Side-chain swaps in a minibinder against UPF0728 protein v1g117062

The site on UPF0728 protein v1g117062 from Nematostella vectensis posed a problem of mixed chemistry. Much of it lay in loops, where tyrosine, leucine and cysteine sat among charged side chains and exposed backbone. A binder had to cover the nonpolar patches while satisfying the polar groups between them.

Target sequence: MVKHKVTVMFGPYVSCGILQYKTARLEGLQELLLSDGHSVEFEKTEDRDDVELVVHGEIVFRCKIQDLQYGGDGKLDPTCHRALEAVQKAY

Starting 78-residue minibinder: DKEKEFLLKILREEANKFFDLLVNYFGQNSIISRSLIKYFDDKFHEFVDSKEPKKKFKKIMKKIKFYMKILLLIILLQ

A model of the two together, with the target as the first chain:
């Protein structure tokens, strides 16, 4: 069974009128990836609103941080499942 | 099953409004932020398993609005 090292690259986004880096909307994604056996690292980018998952140096999934739901284990978030599927299909 | 998916989307969108304020005011790692996010995640799992989704939807929606009202009062009183 091959575990992937997944780098979650994320930009700042506006929340409550303030542009800033927040990871609260990334926790469900992190938990779902961890539960499938992958490791997760976070890296900040300057690309506002963007979330990119990188496996083996290649972007395998992109979304907006607003597509991700707060909290939980990610199991009820359809965007988290699409992201997990993309990671699983990576070479 | 499309009705349940639609209602869950509405619940999550409304909860996200509350969580945005909650995390902004208390911080993502505060005990209160983590506890309430966990509480509502548990409620969403209960909703998915519910045999009466419209009743559960109304109950959860009332909880979201109740906590939003409390949070807004706290922010106003600071």
């Amino acid at each position: 069974m091959v575990k992937h090292k997944v780098t979650v690259m994320f930009g700042p986004y506006v929340s409550c009128g303030i542009l800033q880096y927040k990871t609260a909307r990334l926790e469900g994604l992190q938990e779902l990836l961890l539960s499938d056996g992958h490791s997760v690292e976070f890296e900040k980018t300057e690309d506002r609103d963007d979330v990119e998952l990188v496996v083996h140096g290649e972007i395998v999934f992109r979304c907006k941080i607003q597509d991700l739901q707060y909290g939980g284990d990610g199991k009820l978030d359809p965007t988290c499942h699409r992201a997990l599927e993309a990671v699983q299909k990576a070479y | 099953d499309k009705e349940k998916e639609f209602l869950l989307k509405i619940l999550r969108e409304e909860a996200n409004k509350f969580f945005d304020l909650l995390v902004n005011y208390f911080g993502q790692n505060s005990i209160i932020s983590r506890s309430l996010i966990k509480y509502f995640d548990d409620k969403f799992h209960e909703f998915v398993d519910s045999k009466e989704p419209k009743k559960k939807f109304k109950k959860i929606m009332k909880k979201i609005k109740f906590y939003m009202k409390i949070l807004l009062l706290i922010i106003l009183l600071q």

All structures and effects on binding were computed with a model, and none was measured. Initially, binder helix 1 ran past target L76, Q69, Y70 and C16, the following loop met target T23, A24 and E27, and helix 2 lay beside target Y70, D73 and L76. Each step applied swaps to the parent sequence, meaning the best design up to that point. Residues belong to the binder unless marked as the target's.

Step 1. R12Q/F19L/Q28E gave a better predicted binder and became the parent sequence. Q12 still lay against target Q69 and hydrogen-bonded to the target L76 backbone, while L19 stayed on target Y70. In the loop, E28 gave up bonding to target E27 but engaged the backbone of target T23 and A24, beside target K22. R34 formed a salt bridge with target E27. An acid may suit this backbone-lined spot near a lysine, although no swap was isolated.

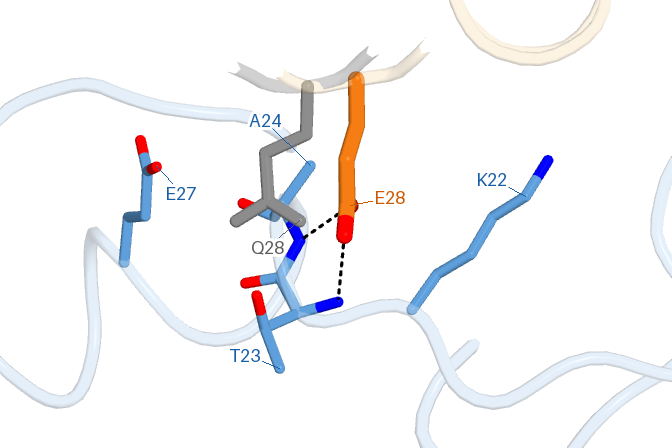
Q28E beside target K22, T23, A24 and E27, with the old side chain gray, the new one orange and target residues blue. The close-ups each come from a single predicted structure, whose polar contacts are dashed; the text goes by what most predictions agree on, which may be fewer bonds.

Step 2. D20S/V23Y/N24V/D41L was strongly disfavored by the calculation, which could not place the binder reliably. D20 had formed a salt bridge with target R25 and a hydrogen bond with target Y70. Losing that acid was a plausible cause, as was crowding by Y23 near target K22.

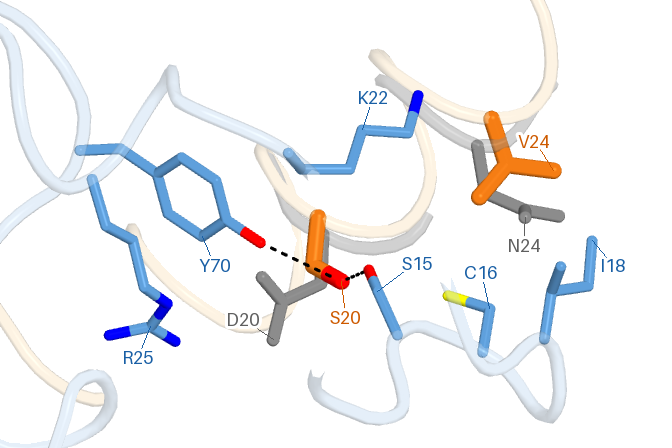
D20S and N24V with target S15, C16, R25 and Y70.

Step 3. K17Y/L19I/R34Q/D41N left predicted binding about the same, and the parent sequence was kept. N41 removed a negative charge near target D73, which gained a hydrogen bond from H45, but Q34 forfeited the salt bridge to target E27. These effects may have cancelled. I19 still met target Y70, and position 17 remained outside the interface.

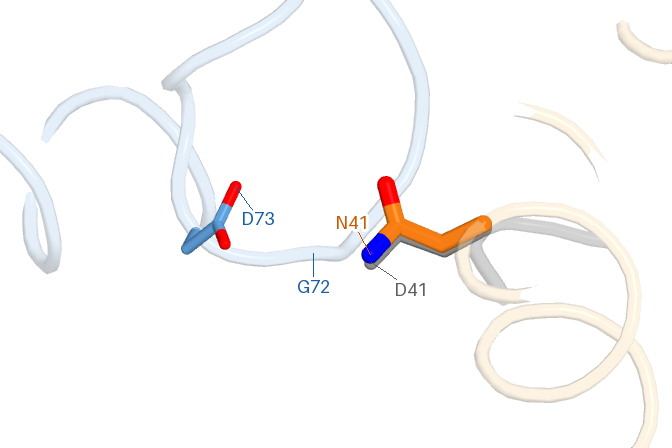
D41N beside target G72 and D73.

Step 4. L7I/Q12R/L21Q/D41N made little predicted difference and was not retained. R12 hydrogen-bonded to target Q69 instead of the target L76 backbone, Q21 kept touching target C16, and I7 had no steady partner. New hydrogen bonds from N41 to the target Y70 backbone and from N24 to target S15 brought no net advantage.

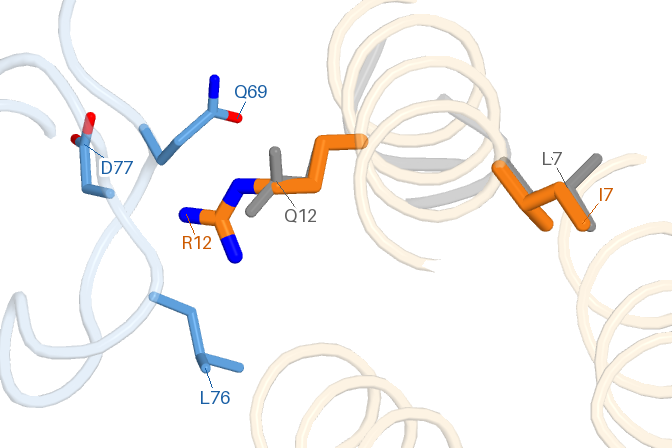
Q12R and L7I with target Q69, L76 and D77.

Step 5. Q12L/I37V produced a large predicted loss, with no dependable bound arrangement. A leucine side chain could not reproduce the hydrogen bond from Q12 to the target L76 backbone, and valine shortened a side chain that had rested on target Y70. Either change could have been responsible.

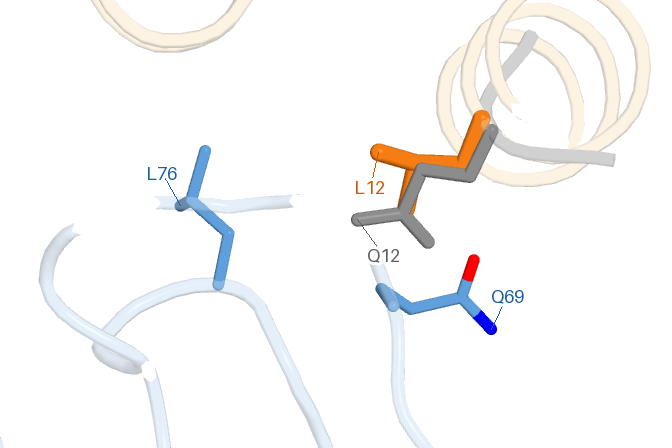
Q12L beside target Q69 and L76.

Step 6. L19I/N24Y/D41T/V48F was predicted to bind about as well as the parent sequence, which stayed in place. Y24 spanned target C16 and I18, T41 met target G71, and I19 and F48 maintained contact with target Y70 and L76, respectively. Added packing may have been offset by loss of the R34 salt bridge to target E27 and of D20 packing against target Y70.

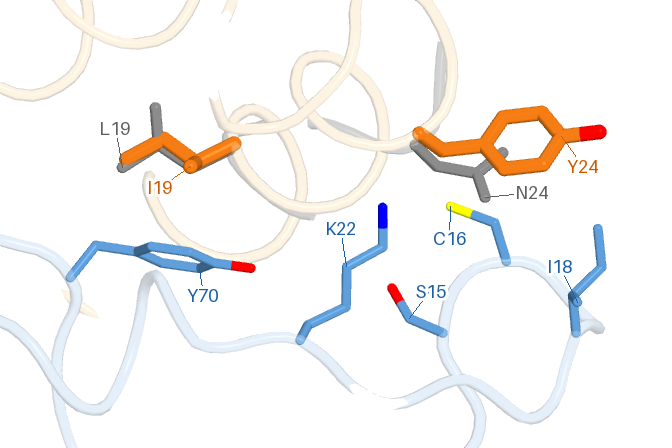
N24Y and L19I with target C16, I18 and Y70.

Step 7. D20Y/N24E/F44I was far less likely to bind, by the model, and its placement was uncertain. Tyrosine removed the charge paired with target R25, and a new acid at position 24, near target C16, apparently did not compensate. F44 had only grazed target L76.

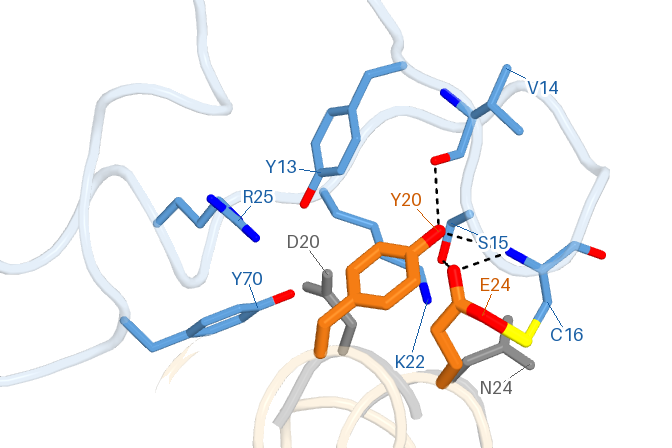
D20Y and N24E with target S15, C16, R25 and Y70.

Step 8. Q12N/D20Y/V23Q/D41L was a much poorer predicted binder, lacking a well-defined complex. The acid facing target R25 and Y70 was again removed, suggesting a shared cause with steps 2 and 7. However, the shorter amide at position 12 and the changes beside target K22 and G72 could also have contributed.

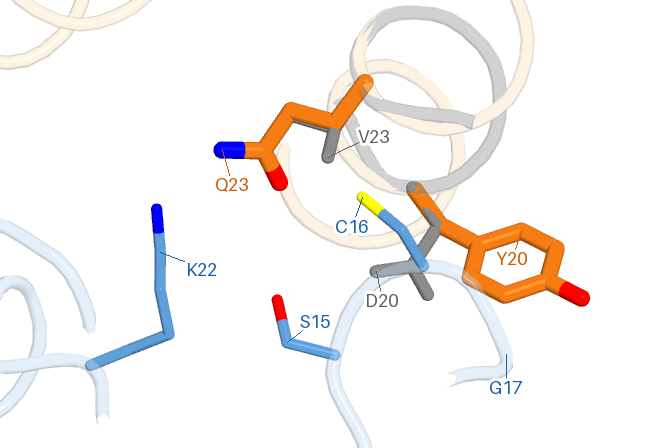
D20Y and V23Q with target S15, C16, G17 and K22, the old binder overlaid on the new pose.

Step 9. L19F/D20E was favored by the calculation and carried forward. F19 restored an aromatic ring against target Y70. E20 kept the negative charge but left target R25 and Y70 to hydrogen-bond with target S15. N16 also settled against target Y70, and H45 bonded to target D73. The longer reach of glutamate, the ring packing or both may have accounted for the gain.

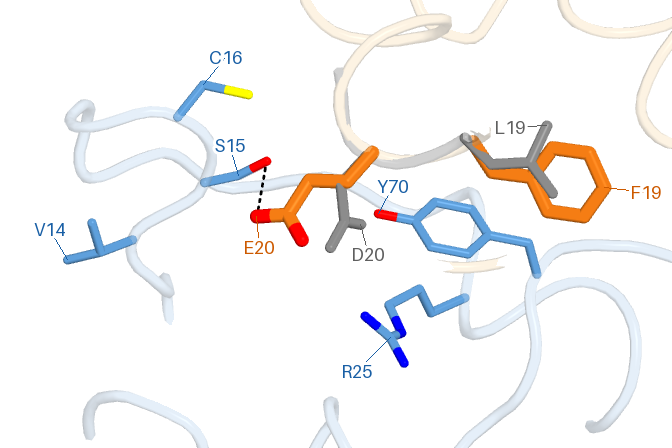
D20E and L19F with target S15, C16, R25 and Y70.

Step 10. L8Y/Q12T/V23D was predicted to bind worse. Y8 reached target Q69 and L76, but T12 lost the bond to the target L76 backbone, and N16 lost its bond to target Q69. D23 scarcely reached target Y70, where valine had packed. The tyrosine seemingly could not make up for these losses along helix 1.

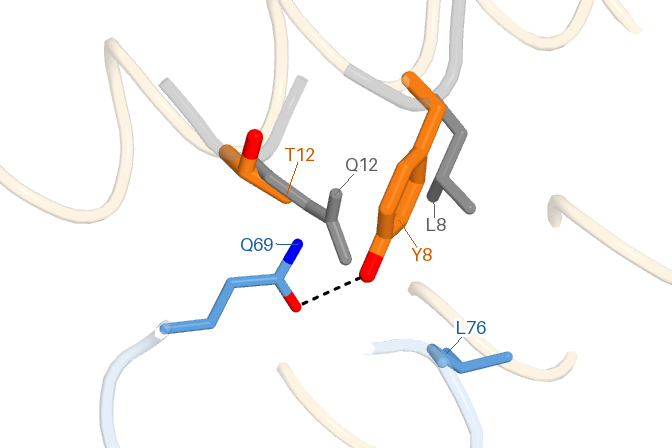
L8Y and Q12T with target Q69 and L76.

Step 11. With F19M/E20I/H45L, predicted binding fell steeply and no reliable complex emerged. The swaps removed the ring against target Y70 and the side chains that hydrogen-bonded to target S15 and D73. Nonpolar replacements probably suited those polar partners poorly.

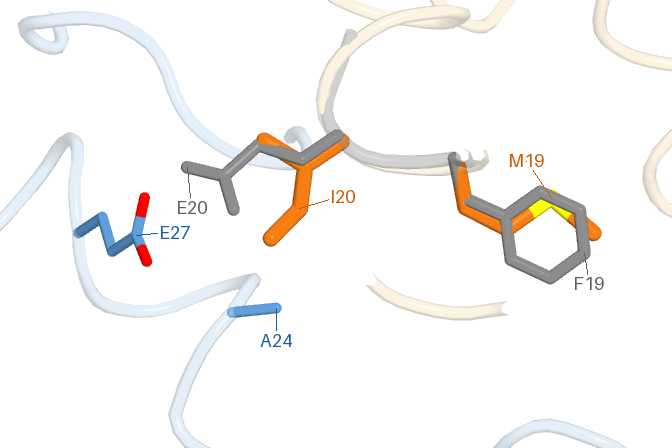
E20I and F19M with target A24 and E27, the old binder overlaid on the new pose.

Step 12. Q12R/N24A/D41H/H45R brought a large predicted loss. R12 formed a salt bridge with target D77, H41 bonded to the backbone of target Y70 and G72, and A24 stayed on target C16. However, position 12 no longer bonded to target L76, nor position 45 to target D73, and I37 left target Y70. This exchange of contacts did not readily explain so large a decline.

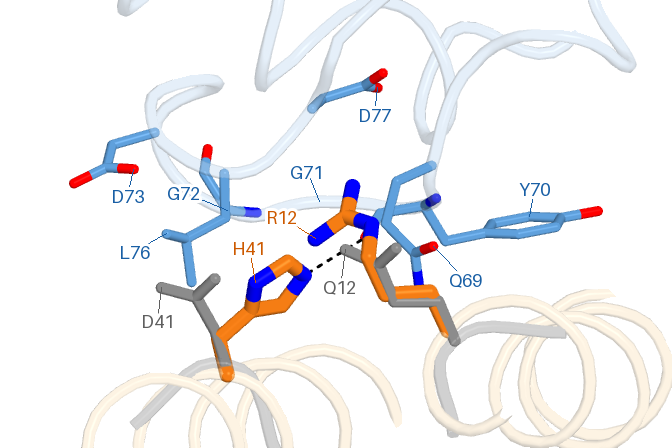
D41H and Q12R with target Q69, Y70, G72 and D77.

Step 13. Q12R/E20L/V23Q/N24V was heavily disfavored, and the model found no convincing placement. The L20 side chain could not hydrogen-bond to target S15, while Q23 put a polar group where valine had met target Y70. Reversing this pattern of polar and nonpolar residues may have spoiled the fit.

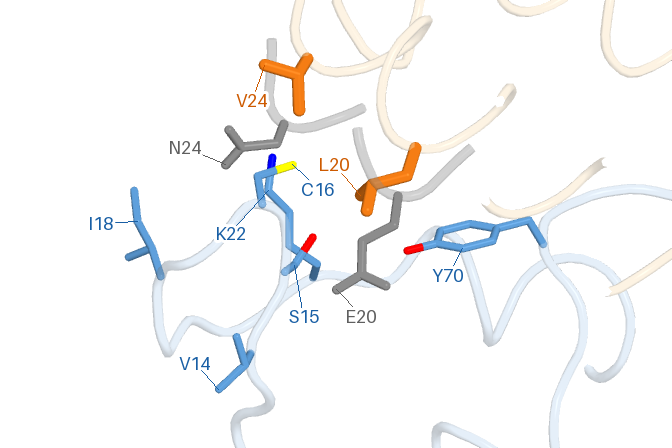
E20L and N24V with target S15, C16, I18 and Y70.

Step 14. Q12S/D41F/V48F yielded a poorer predicted binder. Both new rings lay against target L76, and F41 also covered target G72 and D73. S12 bonded to target Q69 rather than the target L76 backbone, and N16 lost its bond to target Q69. As in step 10, a short residue at position 12 may have disturbed this polar network.

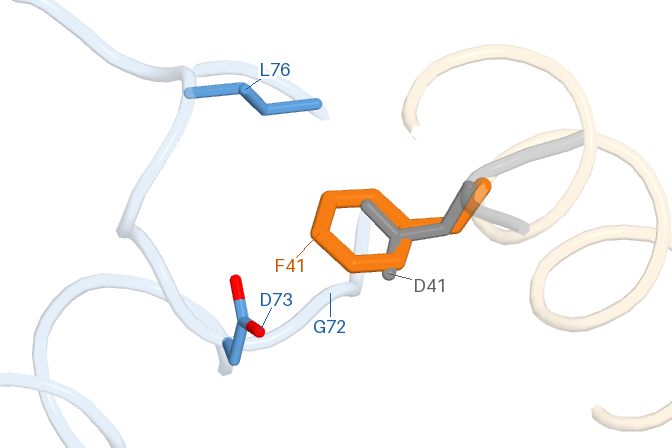
D41F beside target G72, D73 and L76.

Step 15. D41N/D42G/F44L/Q78N was roughly neutral in the calculation and was not adopted. N41 hydrogen-bonded to the target Y70 backbone, but I37 lost contact with that tyrosine and E28 lost its bond to the target T23 side chain, possibly balancing the benefit. The other swapped residues made little or no target contact.

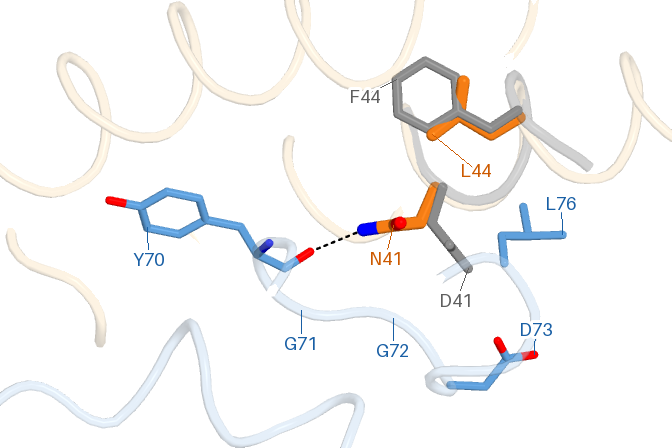
D41N and F44L with target Y70, G72, D73 and L76.

Step 16. Q12R/F18L/E20D/N24S was predicted to bind far worse. D20 returned from target S15 to target R25 and Y70, and H45 lost its bond to target D73, undoing features gained in step 9. R12 and S24 kept their predecessors' contacts, and L18 lay outside the interface. Because aspartate had served in earlier parent sequences, the contacts explained the decline only in part.

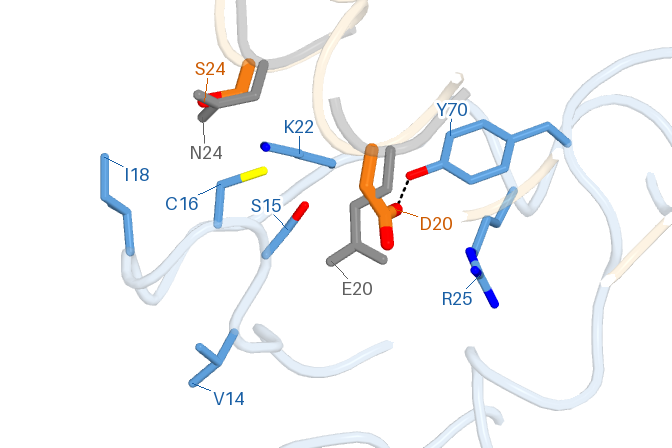
E20D and N24S with target S15, C16, R25 and Y70.

Step 17. K17L/L36M caused no appreciable predicted change, so the parent sequence stood. Neither position, on helices 1 and 2 respectively, touched the target consistently before or after the swaps.

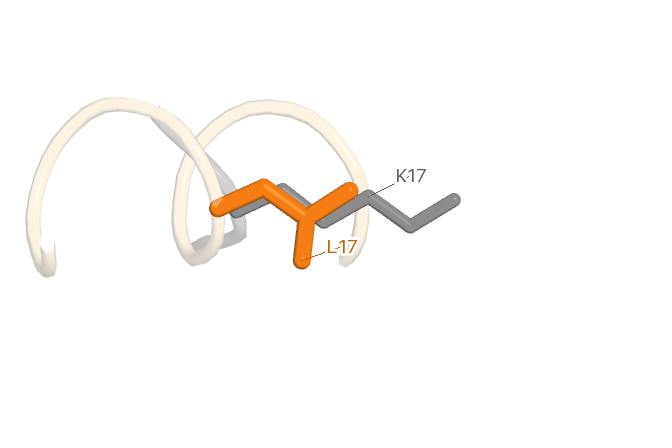
K17L, with no target residue near enough to be drawn.

Step 18. K, M and D substitutions accompanied a leucine in N16L/E20K/V23M/E28D, which was much less likely to bind, by the model, and had no trustworthy bound structure. L16 lacked the amide that bonded to target Q69, K20 reversed the charge facing target S15, and M23 added bulk near target Y70. D28 may have been too short to engage target T23 and A24. These effects could not be separated.

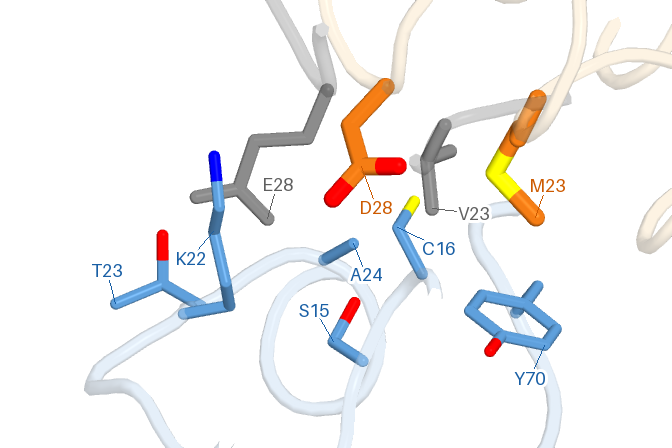
E28D and V23M with target K22, T23, A24 and Y70.

Step 19. K17L/D41N/D49A/Q78N gave a predicted gain and was retained. N41 removed the like charge beside target D73 and bonded to the target Y70 backbone, while E20 gained a bond to the target C16 backbone. L17, A49 and N78 had no steady target partners. Relief of repulsion may have helped, but D41N had also appeared in neutral steps 3, 4 and 15, so the gain could be assigned only to the combination.

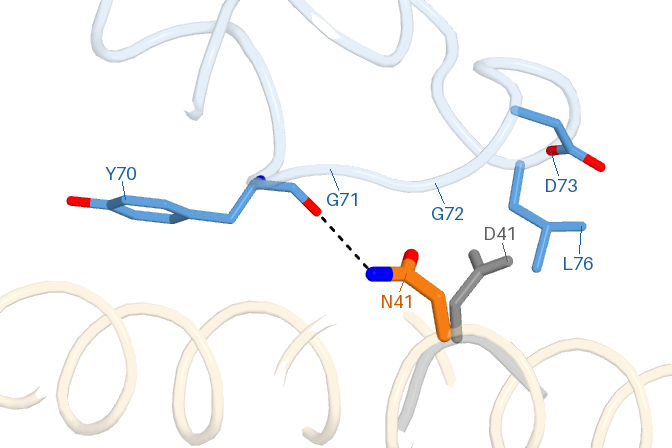
D41N with target Y70, G71, G72 and D73.

The best design combined steps 1, 9 and 19, amounting to R12Q/K17L/D20E/Q28E/D41N/D49A/Q78N. It was a far better predicted binder than the starting design, and its interface was modelled with confidence.

Final sequence: DKEKEFLLKILQEEANLFFELLVNYFGENSIISRSLIKYFNDKFHEFVASKEPKKKFKKIMKKIKFYMKILLLIILLN

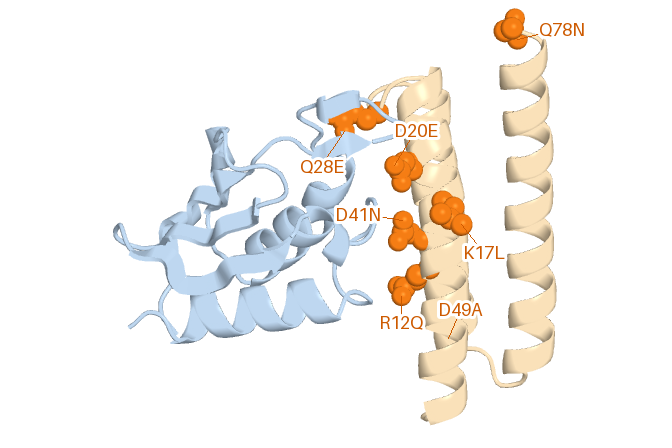
The final complex, with the target pale blue, the binder pale orange and side chains that differ from the start as orange spheres.

Overall, the predictions favored nonpolar packing around target Y70, supplied by F19, V23 and I37, within a border of hydrogen bonds. The amides Q12 and N16 served the target L76 backbone and target Q69. E20 engaged target S15 and C16, while E28 held the backbone of target T23 and A24. On helix 2, R34 paired with target E27, neutral N41 bonded to the target Y70 backbone, and H45 bonded to target D73. Position 17, outside the interface, tolerated varied side chains.

The clearest change to avoid was loss of the acid at position 20: every variant lacking it was strongly disfavored, although each carried other swaps. Short or nonpolar residues at position 12 and replacements of V23 likewise appeared only in poorer predicted binders. Extra aromatic bulk near target L76 brought no net gain, and the predictions instead favored polar side chains long enough to reach the target's exposed backbone.